# Tuning a minibinder against a PqqD family protein

The target was a PqqD family protein from Hyphomicrobiales, possibly a single domain of the full protein. Its binding site combined a face of strands with neighboring loops and short helical stretches.

Target sequence: MRYLVDAKGVSHDRLQDEVIVINVASGAYYSGSGCAADVWTLLTQGASLDEAARHLATAYDEAEETIRRDVATCADFLVERGLLQASDAPAPKTEFDLPGGARTVWRAPEFDEYTDMWELIKLDPIHEVEEVGWPVRKV

Starting binder sequence: PPNFALMSPEEQRIYLVGRRLGAQIAQYIMDMYAEEIAGLDDAQKQRLFEYKAQELLERFANFFRRQR

Backbone model:
Amino acid sequence: MRYLVDAKGVSHDRLQDEVIVINVASGAYYSGSGCAADVWTLLTQGASLDEAARHLATAYDEAEETIRRDVATCADFLVERGLLQASDAPAPKTEFDLPGGARTVWRAPEFDEYTDMWELIKLDPIHEVEEVGWPVRKV
Amino acid sequence: PPNFALMSPEEQRIYLVGRRLGAQIAQYIMDMYAEEIAGLDDAQKQRLFEYKAQELLERFANFFRRQR
């Protein structure tokens, strides 16, 4: 099983060991660190569940089968939230990368959910224009 | 921001990530509200975009700083 991210409806970026993933349509955003950030990074590169688990088993001190199960559970969560889509498309590449740095302890990857993005996504054109000081009406 | 070149590499990365996310979301907001802002001219739309993108940049940059 491989996954795709809908680049049009999902914005995401990674800083060090944390990713932020934003579902723009729903207004929810998600934060995942450590193991969760690595899972996101590998799956969005096109790694299958097996390939991601194999890669993570070289990076973390944990049994590949345990990692595989935890990655699958995490991927199901990400699909349910509309952040990933299951795909049978071929992998875009054969090697997958993680950012550098030492890793040791495996933990079941989890994402924190924040729903306050609805307030940030809302735009009040009249208020925003007045706040920056140039409300100009076309005639 | 002012003094970008004087920032540490860590702060530079935080700023660039915040800018990228902020601009992506600000553009999506402009598209979502296209009918509500149709009466604005291009200069007004650009200023509104820049204002929202800067607000989001600061929020995402602060989010990353608090996590570190």

The target offered hydrophobic side chains on its strands (L15, I20, I22) and in a nearby segment (M117, L120, I121, L123), bordered by acidic D13, E18, D116 and E128. The 68-residue binder laid two helices across this surface.

All structures and binding outcomes here were predicted computationally, not measured. Each candidate was built on, and compared with, the best design so far, called the template. Changes always refer to binder residues.

## 1. Q44V

Introducing Q44V gave no real shift in predicted binding. In helix 2, valine rested against target W134 just as glutamine had, suggesting that this contact did not need an amide. The starting design remained the template.

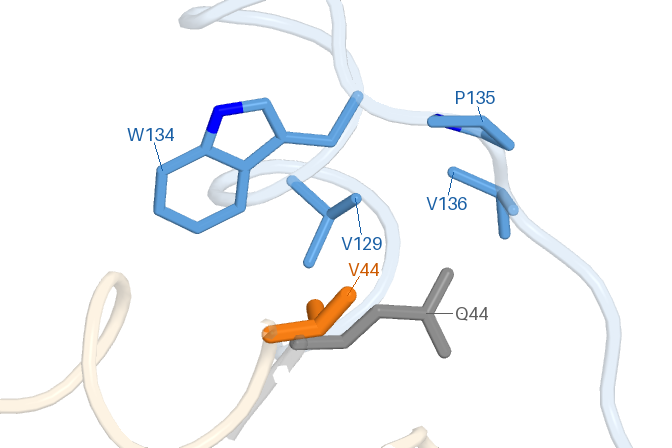
Q44V near target V129, W134 and P135, with the old side chain gray, the new one orange and target residues blue. Here and below, any dashes link polar atoms that lie close in one sampled model; some don't hold up in repeat predictions, and the text doesn't count them.

## 2. Y51R/R59F/F64L

After Y51R/R59F/F64L, the binder was predicted to hold the target more loosely than the template did. In helix 2, Y51 had touched target E128 and V132 and hydrogen-bonded to E131, R59 had paired with target D116, and F64 had covered target L15 and I20. The candidate could not be placed reliably, so no single change could be blamed. It was dropped.

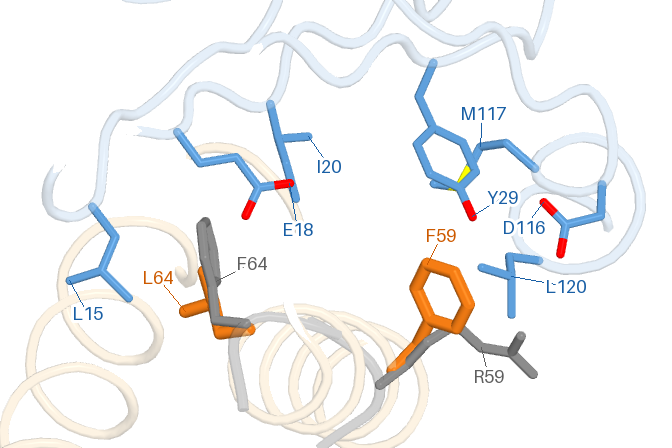
R59F and F64L, overlaid on the template's pose, near target L15, I20, D116 and L120.

## 3. Y28F/M30L/E36W

With Y28F/M30L/E36W, modeled binding came out about equal to the template's. In helix 1, F28 kept tyrosine's contact with target V24, so the hydroxyl appeared dispensable. M30 and E36 had only grazed the target, and their replacements found no lasting contact. The template stood.

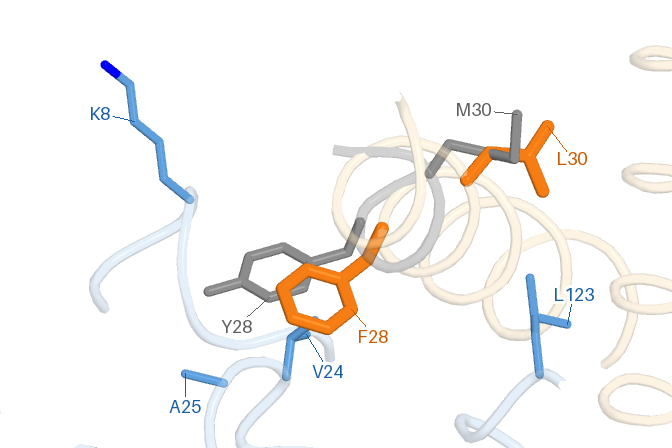
Y28F and M30L near target K8, V24, A25 and L123.

## 4. I29L/Y33V/F60L

The modeled complex suggested that I29L/Y33V/F60L left binding essentially unchanged. The binder shifted, and position 29 moved from target I121 and L123 to P125. V33 lost tyrosine's packing and its hydrogen bond to the target L123 backbone, while L60 kept target M117 and traded I22 for L120. New contacts may have offset the losses. None of the changes was kept.

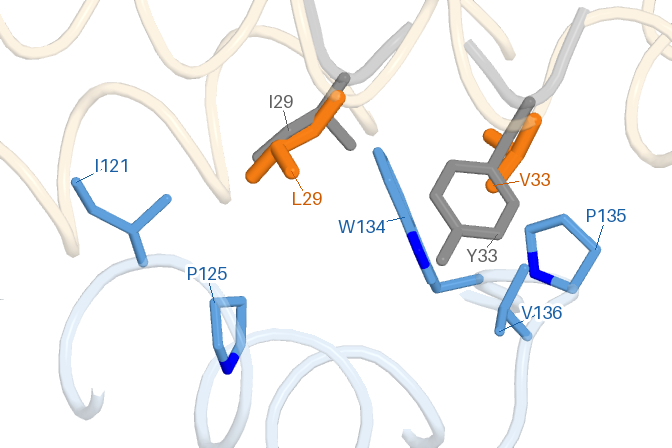
Y33V and I29L near target I121, P125 and P135, with the old binder overlaid on the new pose.

## 5. Y28I/F60M/R68Y

In silico, the affinity of Y28I/F60M/R68Y improved greatly over the template's. Where Y28 had rested on target V24, I28 also reached K8 and G9 of the target. M60 kept target M117 and exchanged I22 for I20. At the binder's tail, Y68 lay against target L15 and Q16, giving up salt bridges to D17 and E18.

Branched isoleucine may have fitted the target's loops better than a flat ring, although its effect was not isolated. This candidate became the template.

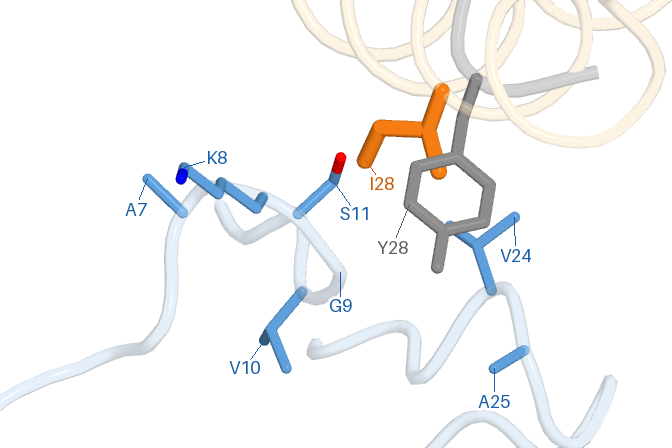
Y28I near target K8, G9, V10 and V24.

## 6. Y51A

Y51A sharply weakened predicted affinity. The template's tyrosine had leaned on target V132, and with alanine no dependable complex emerged. A methyl group probably could not span the gap that the ring had filled at this end of helix 2. Y51 stayed.

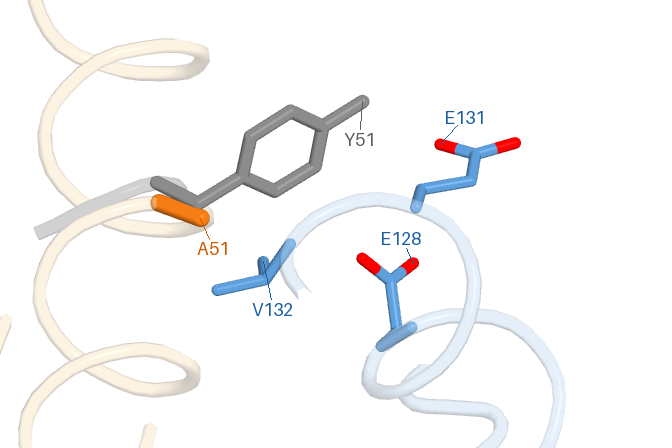
Y51A, overlaid on the template's pose, near target E128, E131 and V132.

## 7. I14F/L48T/Y51N

Introducing I14F/L48T/Y51N brought a steep decline in predicted binding. I14 had only brushed target L15, but L48 had sat against target L123 and E128, and Y51 against target V132. The new arrangement was uncertain. Smaller polar residues plausibly stripped packing from adjacent turns of helix 2, though the changes could not be separated. All were discarded.

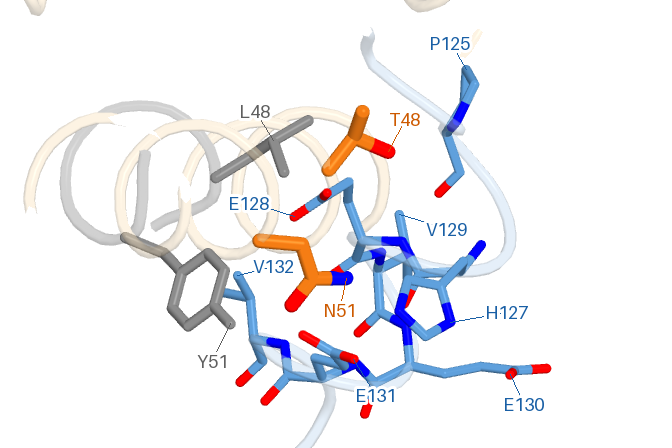
L48T and Y51N, overlaid on the template's pose, near target P125, E128 and V132.

## 8. R59F

After R59F, the binder was expected to grip the target more tightly than the template did. Arginine had formed a salt bridge with target D116, hydrogen-bonded to Y29 and touched L120. Phenylalanine packed against those same target residues and M117 as well.

Burying a ring in this largely nonpolar patch apparently outweighed the lost polar bonds. R59F entered the template, and its success alone suggested that it had not caused candidate 2's decline.

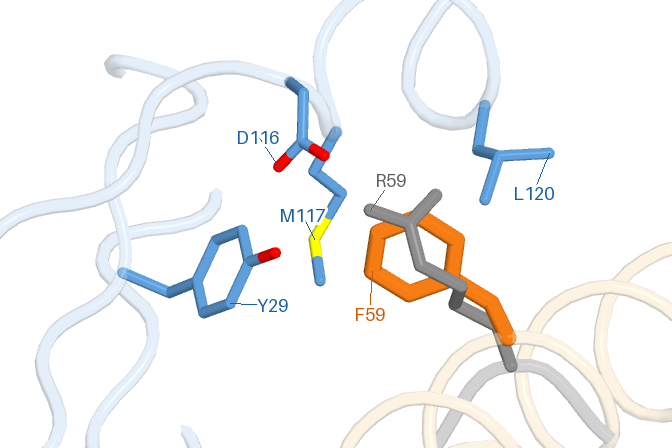
R59F among target Y29, D116, M117 and L120.

## 9. L21H/Y33R/F59A

With L21H/Y33R/F59A, computed binding came out far weaker than the template's. L21 had lain across target S11, H12, D13 and I22, but in a shifted pose H21 hydrogen-bonded to target E18, Y29 and S31. R33 lost hold of target K122 and L123, and A59 retained only target L120. The new hydrogen bonds seemingly could not repay the lost packing, and the template stood.

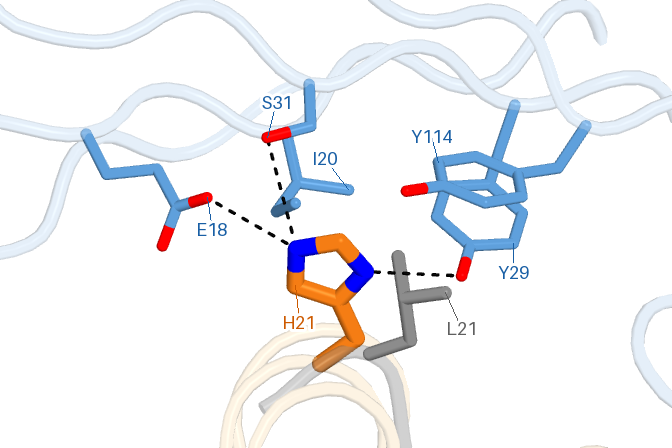
L21H near target E18, Y29 and S31, with the old binder overlaid on the new pose.

## 10. L21K/E36I/M60Y

Modeling suggested that L21K/E36I/M60Y loosened binding considerably. L21 had sat on the target's strands and M60 on target I20, while E36 was peripheral. No trustworthy placement showed the new contacts. Burying a charge at 21 or a hydroxyl at 60 could have been costly. The candidate was set aside.

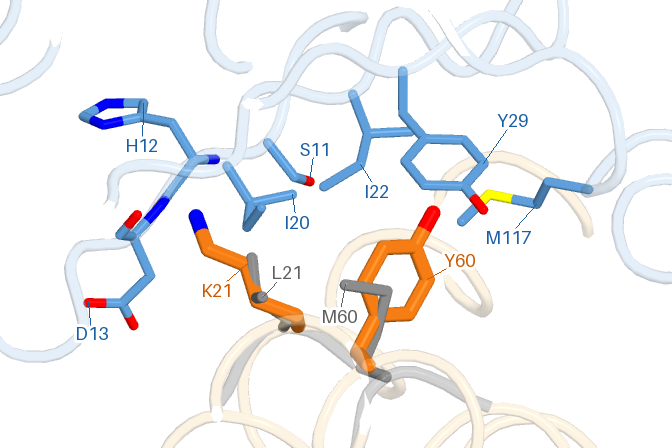
L21K and M60Y, overlaid on the template's pose, near target D13, I20, I22 and M117.

## 11. I29L/D41S/M60F

In silico, the affinity of I29L/D41S/M60F was on par with the template's. L29 kept target I121 and swapped L123 for V24, and binder loop position 41 stayed off the interface. F60 reached beyond target I20 to I22, Y29 and M117, yet the broader contact brought the candidate no evident gain. The template was retained.

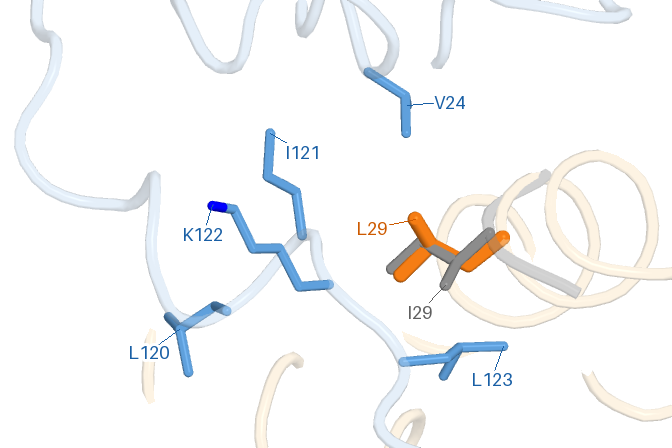
I29L near target V24, I121 and L123.

## 12. R20K

R20K left predicted affinity about where it was. Lysine preserved the salt bridge from helix 1 to target D13 and also lay against that residue, so either positive side chain seemed adequate. The template kept R20.

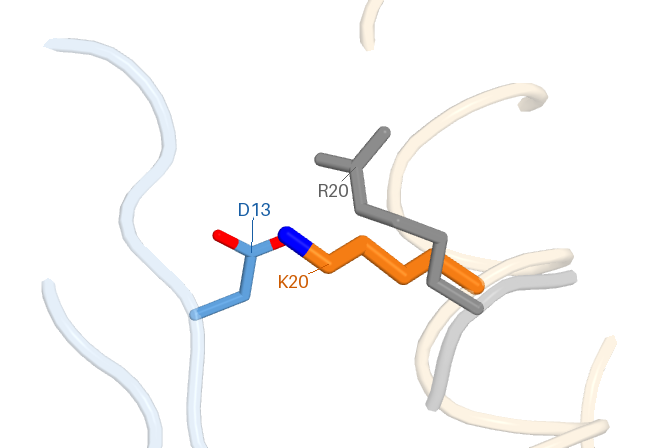
R20K beside target D13.

## 13. I25T/F64L/Y68R

Introducing I25T/F64L/Y68R produced an improvement in predicted binding. I25 had touched target I22 and V24; threonine kept the latter contact and hydrogen-bonded to target S11. L64 covered target L15 and I20 as phenylalanine had. R68 replaced tyrosine's hydrogen bond to target Q16 with one to the L15 backbone and regained the salt bridge to target E18.

Matching polar partners at the rim of the hydrophobic patch may have helped, but credit belonged to the set, which became the template.

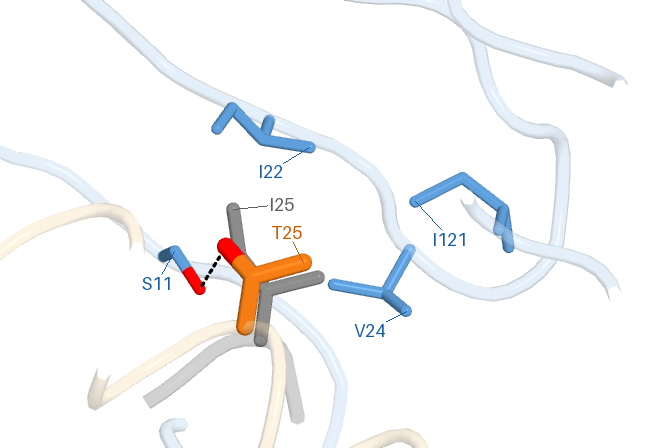
I25T near target S11, I22, V24 and I121.

## 14. R13L

After R13L, the binder was predicted to hold on much more loosely than the template did. Arginine in helix 1 had rested on target L15, and the leucine candidate yielded no reliable complex. That modest contact did not explain so large a loss. R13 stayed.

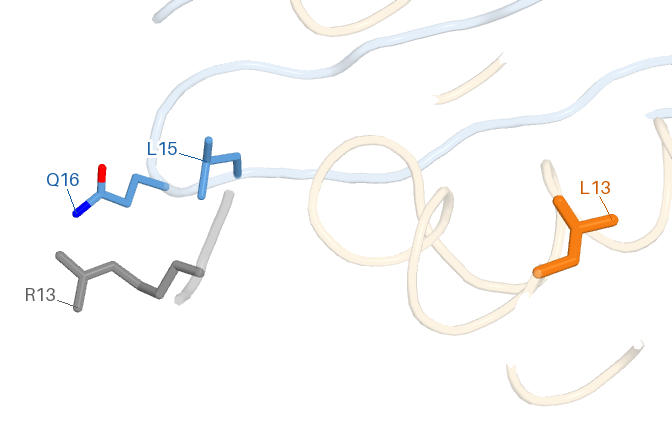
R13L, overlaid on the template's pose, near target L15 and Q16.

## 15. R13N/G39M/E55L

With R13N/G39M/E55L, modeled binding came out roughly level with the template's. N13 scarcely reached target L15, position 39 made no stable contact before or after, and L55 met target L120 as glutamate had. Arginine therefore seemed replaceable at 13, at least by a polar residue in this combination. The template was unchanged.

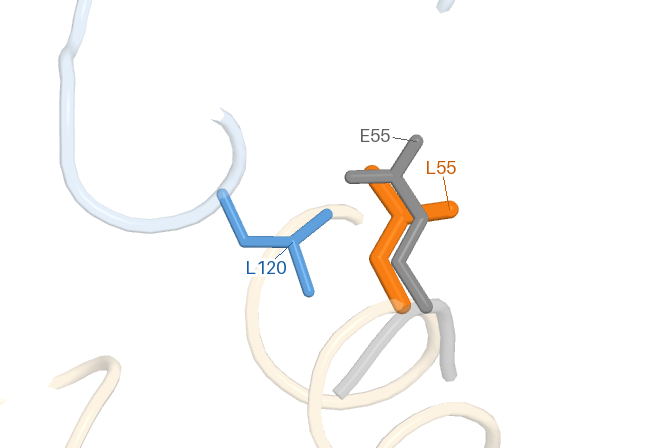
E55L beside target L120.

## 16. I14V/R20P/F59R

Modeling suggested that I14V/R20P/F59R greatly loosened binding. I14 had been marginal, but R20 had paired with target D13, and F59 had filled the patch around target M117. The candidate's placement was unresolved. Proline removed a charge and probably distorted helix 1, while F59R undid an earlier gain, so either or both could have mattered. The changes were rejected.

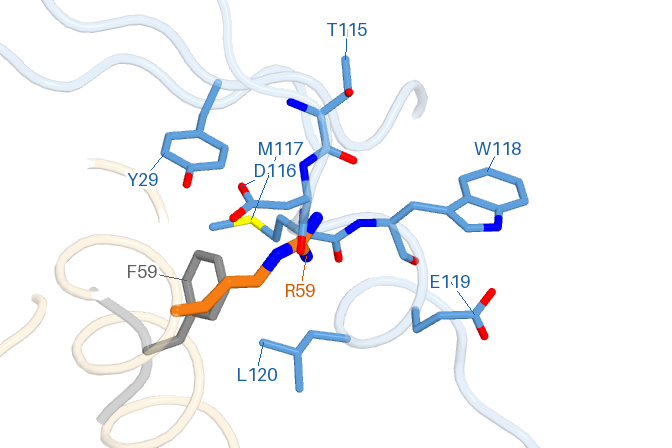
F59R, overlaid on the template's pose, near target Y29, D116, M117 and L120.

## The final design and what the target favors

Candidate 13 was the best overall, with far stronger predicted binding than the start. Its net changes were I25T/Y28I/R59F/F60M/F64L, since position 68 had returned to arginine.

Final binder sequence: PPNFALMSPEEQRIYLVGRRLGAQTAQIIMDMYAEEIAGLDDAQKQRLFEYKAQELLEFMANFLRRQR

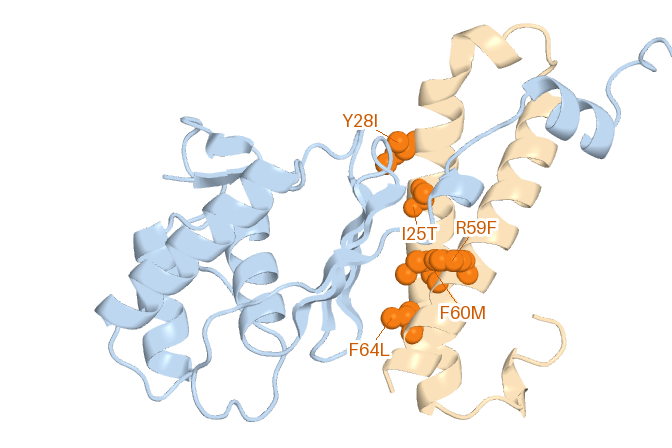
The final complex, with the target pale blue, the binder pale orange and side chains that differ from the start as orange spheres.

The predictions favored a hydrophobic center. The clearest evidence was for phenylalanine at binder position 59, against target Y29, M117 and L120. Binder L21, F63 and L64 covered the strands, I28 met the loops around target G9 and V24, and binder I29, Y33 and L48 gathered around target L123. Position 51 favored keeping its tyrosine, whereas position 60 accepted methionine, phenylalanine or leucine in the combinations tried.

Around that center, the favored design supplied polar partners: a positive residue at 20 for target D13, threonine at 25 for target S11, and arginine at 68 for target E18. The last two were supported only as part of a group, and tyrosine had also served at 68.

The predictions argued directly against alanine at 51 and leucine at 13. Less certainly, because these changes came in groups, they disfavored polar or charged residues at 21 and 48, arginine at 33, alanine at 59, tyrosine at 60 and proline at 20.